Mutations in an antibody Fv against a methyltransferase

The target is an S-adenosylmethionine-dependent methyltransferase from Alphaproteobacteria.

Target sequence: MTHVLTVIGKVCPTEHGFEIRIDEAFRQGLTGLEQFSHAFVLWLADRTDAPGTVPLTCPAPYTSSDQGVGVFASRSPDRPNPICFSAIAITGVDLKIGSITTPYIDTLPETPVIDIKPYFPASDLVSTAHIPAHFSHWPMSYEESALFDWSAEFR

Starting Fv, with each chain numbered sequentially: VH: EVQLVQSGAEVKKPGESLKISCKGSGYILRGERFGWVRQMPGKGLEWMGLIYPIASDTEYSPSFQGQVTISADKSITTAYLQWSSLKASDTAMYYCARETGPLWGAFFSWGQGTLVTVSS VL: DIVMTQTPLSSPVTLGQPASISCRSSQSLQLNPYFTLLSWLQQRPGQPPRLLIYEVSNRFSGVPDRFSGSGAGTDFTLKISRVEAEDVGVYYCMQNLESPNTFGGGTKVEIK

Predicted complex (target, then binder):
Amino acid sequence: MTHVLTVIGKVCPTEHGFEIRIDEAFRQGLTGLEQFSHAFVLWLADRTDAPGTVPLTCPAPYTSSDQGVGVFASRSPDRPNPICFSAIAITGVDLKIGSITTPYIDTLPETPVIDIKPYFPASDLVSTAHIPAHFSHWPMSYEESALFDWSAEFR
Amino acid sequence: EVQLVQSGAEVKKPGESLKISCKGSGYILRGERFGWVRQMPGKGLEWMGLIYPIASDTEYSPSFQGQVTISADKSITTAYLQWSSLKASDTAMYYCARETGPLWGAFFSWGQGTLVTVSS
Amino acid sequence: DIVMTQTPLSSPVTLGQPASISCRSSQSLQLNPYFTLLSWLQQRPGQPPRLLIYEVSNRFSGVPDRFSGSGAGTDFTLKISRVEAEDVGVYYCMQNLESPNTFGGGTKVEIK
């Protein structure tokens, strides 16, 4: 069964970070978003050069482990539905031009945006979460990830 | 943690050119900005300008506009500060600083500094 | 340009006693309801600046809890609850709200 998703906007770099520009038809959906400090942006990783079958496993993608992982135990964009998401800090919302500004989002320029959801601590903060032990040196918060040297973590 | 390593101290004469560097060790996230700060001997900190490599955008403090060139090498995460013709008044310590996206609104990493001495 | 004014210029302090540094900006540093873009830097003698406090009151990683920041709008304060010998240096406030970024003039903390 196939379902159709609608692209609602795109990601653009700016001199002060990034802008998520929402198409005119969807701009009213931003009403009230300025009252939140953070949101999730759902985006499409649509820049694959490899048509054909998407693999369901990746051999040893992390330098901290020799184990292969399934695509659903990873956040690789190489997956059956290349839907990714990123947390952002919201620095501004402009309904007139459909602009959400943020200092950072880990996407390529012109990446299609399919949805935005505000961050709710009641739903999104899991204070007792655990991850595999070979990631024990990884940062445990969004802010701490900025200080971490990621250069040796992936194959 | 990511560190910023600056090029070594320089002794120059007025009228000479100079390019100093600031290299981030490790992975540099997209959306990072690099700033340059001057500290004249015995003085406070002065913001010179900044570069936002992903947007290919450079901003200068008005007092430094046209006096220096700030640039970056996108492939190896190195920022540069360059003079085409040094003056004795350029004698100072120069720091680079870096803002990263998830931890924003301040400059969280600072280089060790590059001392530039310009004397006849 | 946003002008940042620090007082005092010099703060001689007896070891173990508190220190308080004021910073005033020529306009509000509040970006939106949740973010105020004021930070504090420490520069020990012969060393580069390092970040102490960001967004008014958040201690940076590895900064001792004797450092605290407070304030809102245009008025900000850095406090050291019990000054130690390693706290000697110059402290700067900095705004990151608009270009060009600007610093306060610095406050020298020294042991008397």

All structures and outcomes here are computed, so each verdict rests on a prediction and not on a measurement.

Heavy-chain D57→T, in CDR-H2, is predicted to boost binding. The aspartate lies against target E15, bringing like charges together. Threonine keeps the contact without the charge, which probably relieves the repulsion, and nearby heavy-chain Y52 gains contact with target H16. This variant becomes the parent sequence.

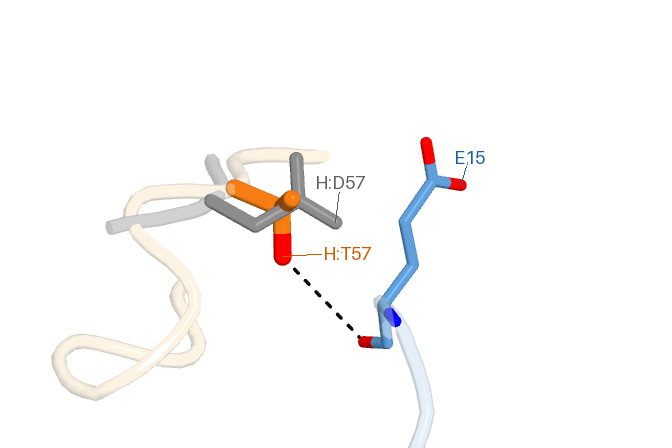
Heavy-chain D57→T beside target E15, with the old side chain in gray, the new one in orange and target residues in blue. In every panel, a dashed line is a polar contact in that particular model; a bond that most other predictions lack is treated as absent in the text.

Heavy-chain W104→R, in CDR-H3, is strongly disfavored by the calculation. The tryptophan rests on target A89, T91 and P103, a largely nonpolar patch. The model cannot place the arginine variant reliably, but a flexible, charged side chain seems a poor substitute for a broad ring on this surface. W104 stays.

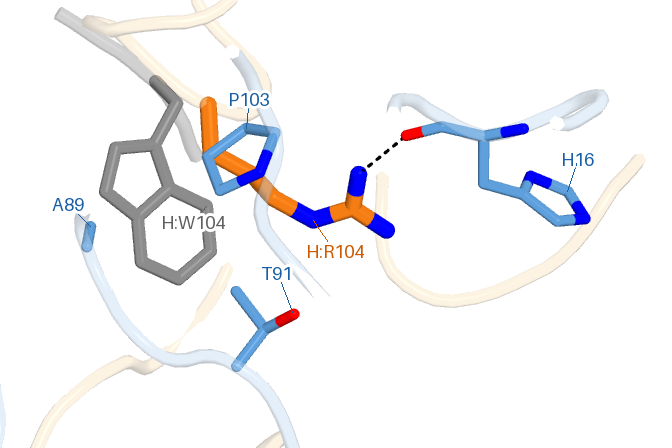
Heavy-chain W104→R with target H16, A89, T91 and P103.

With heavy-chain Y52→K, in CDR-H2, the Fv is less likely to bind, by the model. The tyrosine lies along target E15, H16 and G17 and hydrogen bonds to the G17 backbone. Lysine might seem a good partner for E15, but its position is too uncertain to interpret. The ring's fit and hydrogen bond may matter more than an opposite charge, and Y52 is kept.

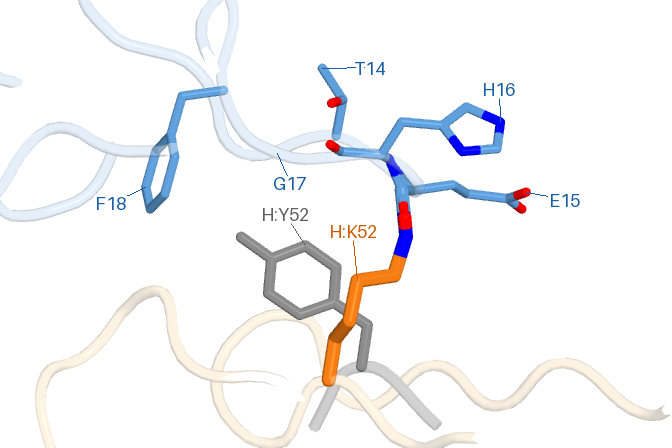
Heavy-chain Y52→K with the target stretch from T14 to F18.

Heavy-chain T57→S leaves predicted binding about unchanged. Serine touches target E15 as threonine does, although heavy-chain Y27 no longer packs against target D149. The threonine methyl group appears dispensable, which supports charge removal as the reason for the earlier gain. The parent sequence retains T57.

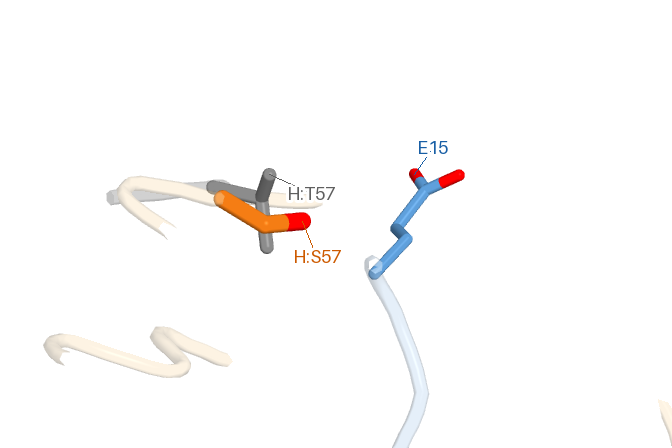
Heavy-chain T57→S next to target E15.

Light-chain Y34→I and F35→V, made together in CDR-L1, are predicted to diminish binding sharply. In the parent sequence, Y34 covers target Q35, F36 and S37 and hydrogen bonds to the Q35 backbone, while F35 meets target S37, H38 and A89. The variant has no dependable modelled arrangement. Shorter, branched side chains may fail to cover this surface, though neither mutation can be blamed alone. Both are dropped.

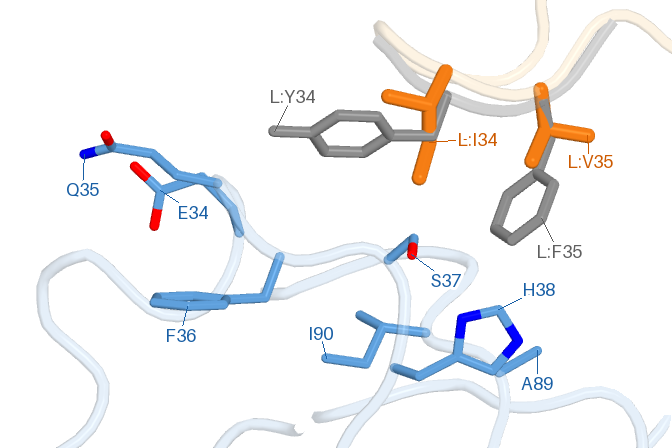
Light-chain Y34→I and F35→V, laid onto the parent's pose, with target E34 through H38, A89 and I90.

Light-chain P33→K and Y34→F, in the same loop, are favored by the calculation. Proline has no steady target contact, whereas lysine reaches target Q35. Phenylalanine gives up the hydrogen bond to the Q35 backbone but still covers target Q35, F36 and S37, suggesting that the ring matters more than the hydroxyl. Elsewhere, heavy-chain F108 gains contact with target A146, and hydrogen bonds to target D149 and I90 disappear. The credit belongs to the pair, and both enter the parent sequence.

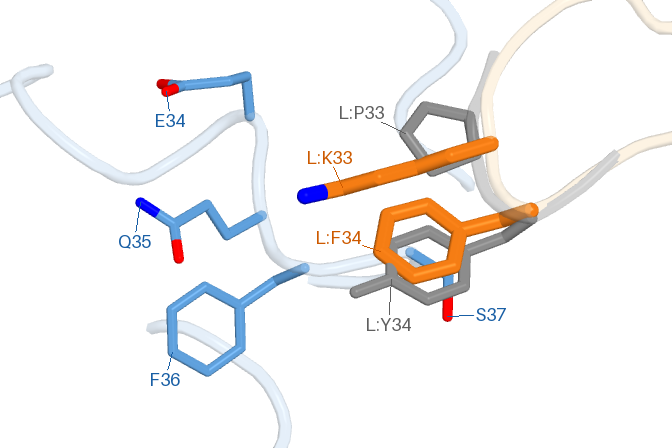
Light-chain P33→K and Y34→F with target E34, Q35, F36 and S37.

Light-chain F60→L, in CDR-L2, makes the Fv more likely to bind, by the model. Both side chains touch target L147. With leucine, neighboring light-chain S61 also meets target E144 and hydrogen bonds to it through its own backbone, while heavy-chain T100 reaches target P103. The smaller hydrophobic group may let the loop settle closer. L60 is carried forward.

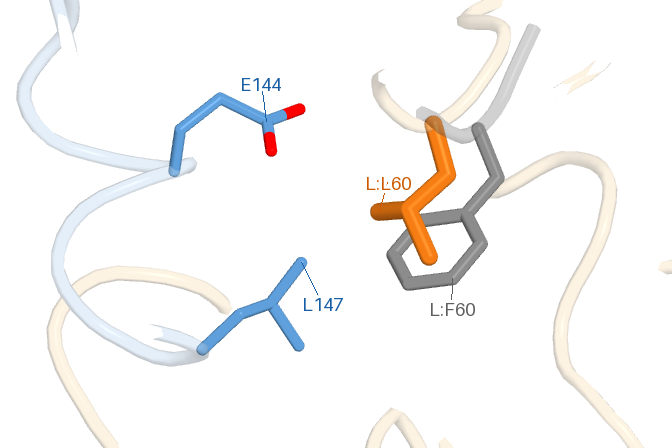
Light-chain F60→L with target E144 and L147.

The calculation disfavors light-chain Y54→M, a framework mutation. Tyrosine only grazes target E143, and methionine has no consistent contact. The hydrogen bond from light-chain S61 to target E144 is also lost, so the ring may help indirectly by supporting CDR-L2. Y54 remains.

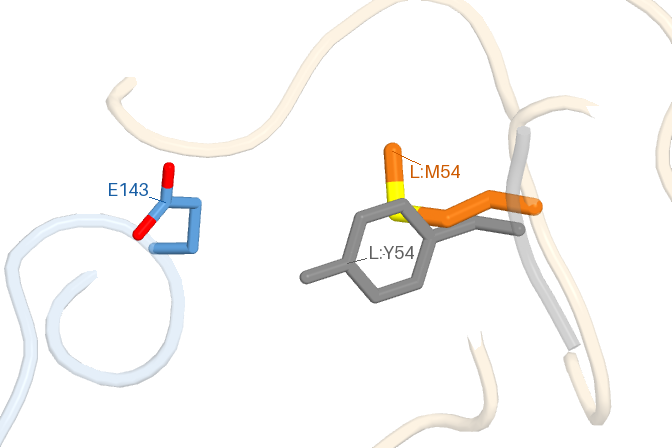
Light-chain Y54→M near target E143.

Light-chain F35→A is predicted to diminish binding greatly. The phenylalanine sits against target S37 and H38, which alanine does not reach. More distant contacts go too, including heavy-chain F108 with target A146 and the light-chain S61 hydrogen bond. This single mutation points to the ring as an important support for the interface, and F35 is kept.

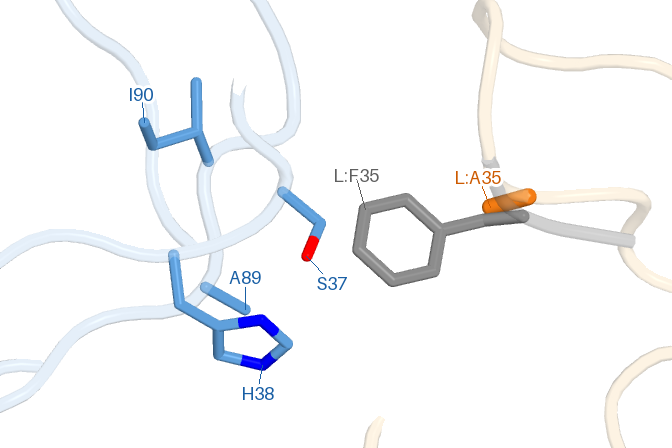
Light-chain F35→A with target S37, H38, A89 and I90.

A variant combining heavy-chain G26→Y in CDR-H1 with A55→H in CDR-H2 is far less likely to bind, by the model. G26 brushes target D149 and S151, while tyrosine finds no steady partner. Histidine engages much more than alanine does, touching target P13 and F18 and hydrogen bonding to the T14 and G17 backbones. However, heavy-chain Y52 loses its own bond to G17, and heavy-chain I54 leaves target P109. The new contacts may displace better ones, or losing glycine may strain CDR-H1. Neither mutation is kept.

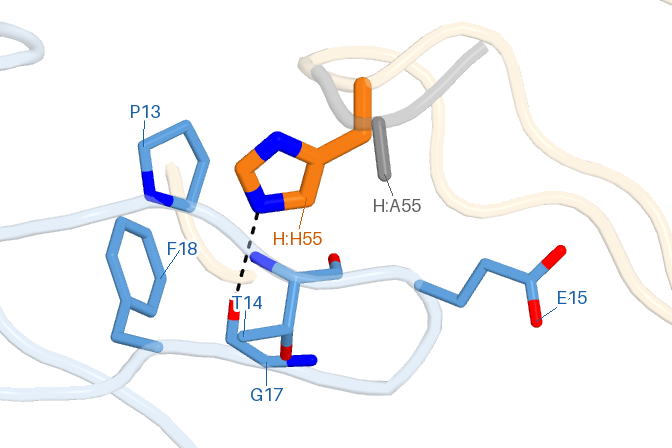
Heavy-chain A55→H with target P13, T14, E15, G17 and F18.

The calculation strongly disfavors heavy-chain W104→F. Phenylalanine still touches target A89 and P103 but misses T91, and heavy-chain R98 loses its hydrogen bond to the target A146 backbone. Taken with the arginine result, this suggests that the patch needs the full breadth of tryptophan, which stays in place.

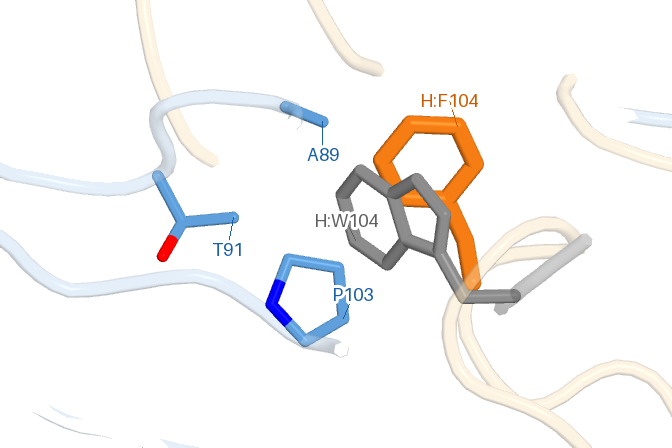
Heavy-chain W104→F with target A89, T91 and P103.

Light-chain F35→Y is predicted to diminish binding by a wide margin. Tyrosine forms a hydrogen bond to the target S37 backbone but loses the packing against S37 and H38. Heavy-chain F108 also comes away from target A146 and L147. Accommodating the hydroxyl probably shifts the ring, at a cost the new bond does not repay. The parent sequence is unchanged.

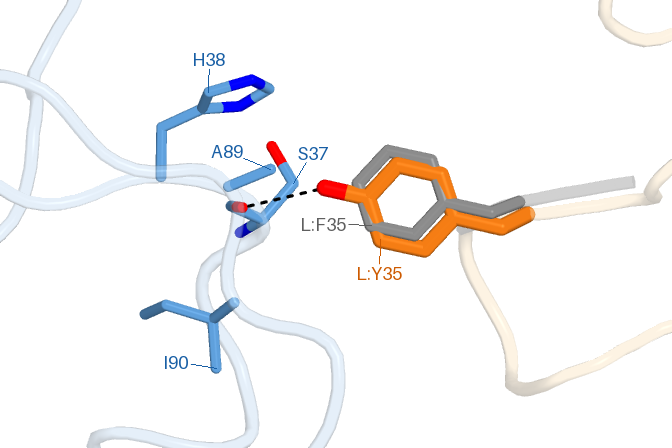
Light-chain F35→Y with target S37, H38, A89 and I90.

Heavy-chain T57→D, which restores the starting residue, leaves the Fv much less likely to bind, by the model. In the current parent sequence, threonine both touches target E15 and hydrogen bonds to its backbone. Aspartate loses that bond and puts a negative charge back beside the glutamate, while heavy-chain E59 loses its hydrogen bond to target H16. Repulsion again fits the result, and T57 stays.

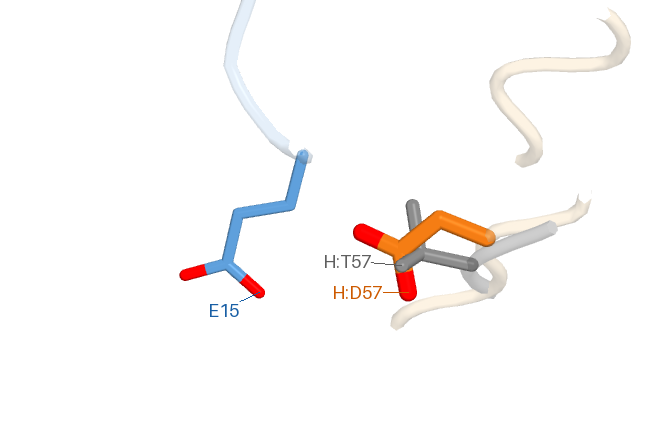
Heavy-chain T57→D beside target E15.

Light-chain L60→Y is heavily disfavored by the calculation. Tyrosine still meets target L147, but heavy-chain I54, T100 and F108 lose contact with target P109, P103 and A146, respectively. Since leucine also outperforms phenylalanine, an aromatic ring here may be too bulky for the rest of the Fv to seat well. L60 is retained.

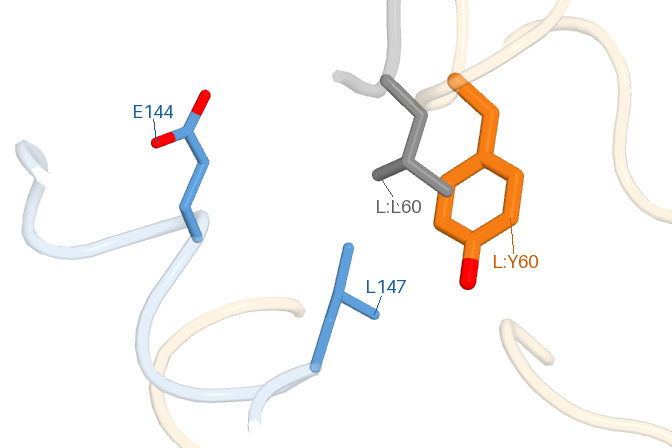
Light-chain L60→Y with target E144 and L147.

Together, heavy-chain G26→T and I54→V are predicted to diminish binding severely. Threonine loses glycine's faint contact with target D149 and S151. In CDR-H2, isoleucine spans target P13, F18 and P109, whereas the shorter valine reaches only P13. Poorer filling of this hydrophobic patch is a plausible cause, but it cannot be separated from the loss of glycine. Both mutations are set aside.

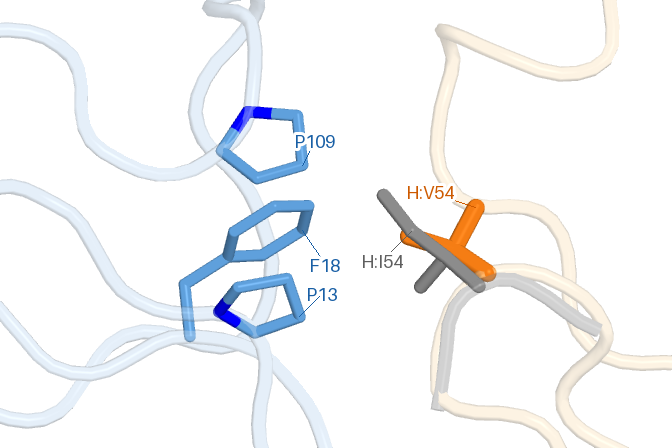
Heavy-chain I54→V with target P13, F18 and P109.

Heavy-chain G31→D in CDR-H1, paired with T100→Y in CDR-H3, is strongly disfavored by the calculation. Glycine lightly touches target F18 and Y104, and aspartate presses against Y104. At position 100, contact moves from target P103 to A146, while heavy-chain P102 loses A146 and heavy-chain R30 loses target L108. Either larger side chain could be crowding its neighbors, and neither is adopted.

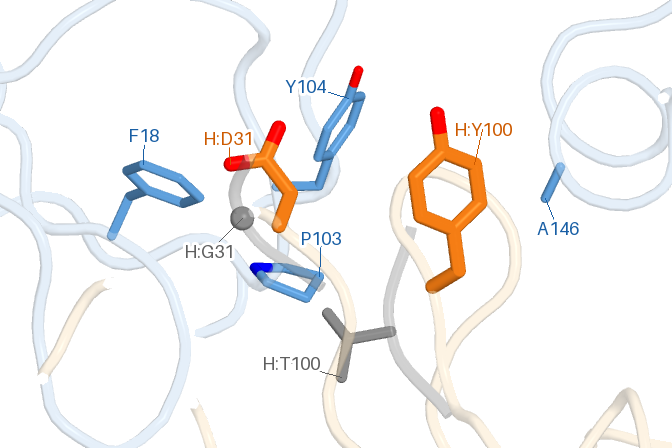
Heavy-chain G31→D and T100→Y with target F18, P103, Y104 and A146.

The best design overall carries heavy-chain D57→T and light-chain P33→K, Y34→F and F60→L. The calculation favors it far above the start and models its interface with confidence.

Final sequence: VH: EVQLVQSGAEVKKPGESLKISCKGSGYILRGERFGWVRQMPGKGLEWMGLIYPIASTTEYSPSFQGQVTISADKSITTAYLQWSSLKASDTAMYYCARETGPLWGAFFSWGQGTLVTVSS VL: DIVMTQTPLSSPVTLGQPASISCRSSQSLQLNKFFTLLSWLQQRPGQPPRLLIYEVSNRLSGVPDRFSGSGAGTDFTLKISRVEAEDVGVYYCMQNLESPNTFGGGTKVEIK

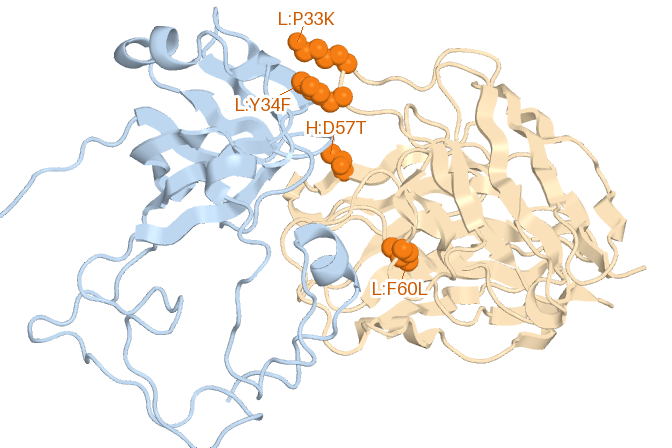
The whole final complex, with the target in pale blue, the Fv in pale orange and the side chains that differ from the start as orange spheres.

Against this target, the predictions favor closely fitted aromatic rings: heavy-chain W104 on target A89, T91 and P103, heavy-chain Y52 along target E15 to G17, and light-chain F34 and F35 across target Q35 to H38. Light-chain position 34 can do without a hydroxyl, at least alongside K33, and position 35 fares much better without one. Heavy-chain position 57 suits a small, neutral residue such as threonine or serine beside target E15. Light-chain position 60 suits leucine against target L147, with tyrosine kept at light-chain position 54. Less certainly, because the evidence comes from paired mutations, the heavy chain is best left with isoleucine at 54 and small residues at 26, 31, 55 and 100.

The predictions argue against a negative charge at heavy-chain 57, an aromatic ring at light-chain 60, and smaller or charged replacements for the main rings. They also caution against counting on a new contact or hydrogen bond when it comes at the expense of existing packing.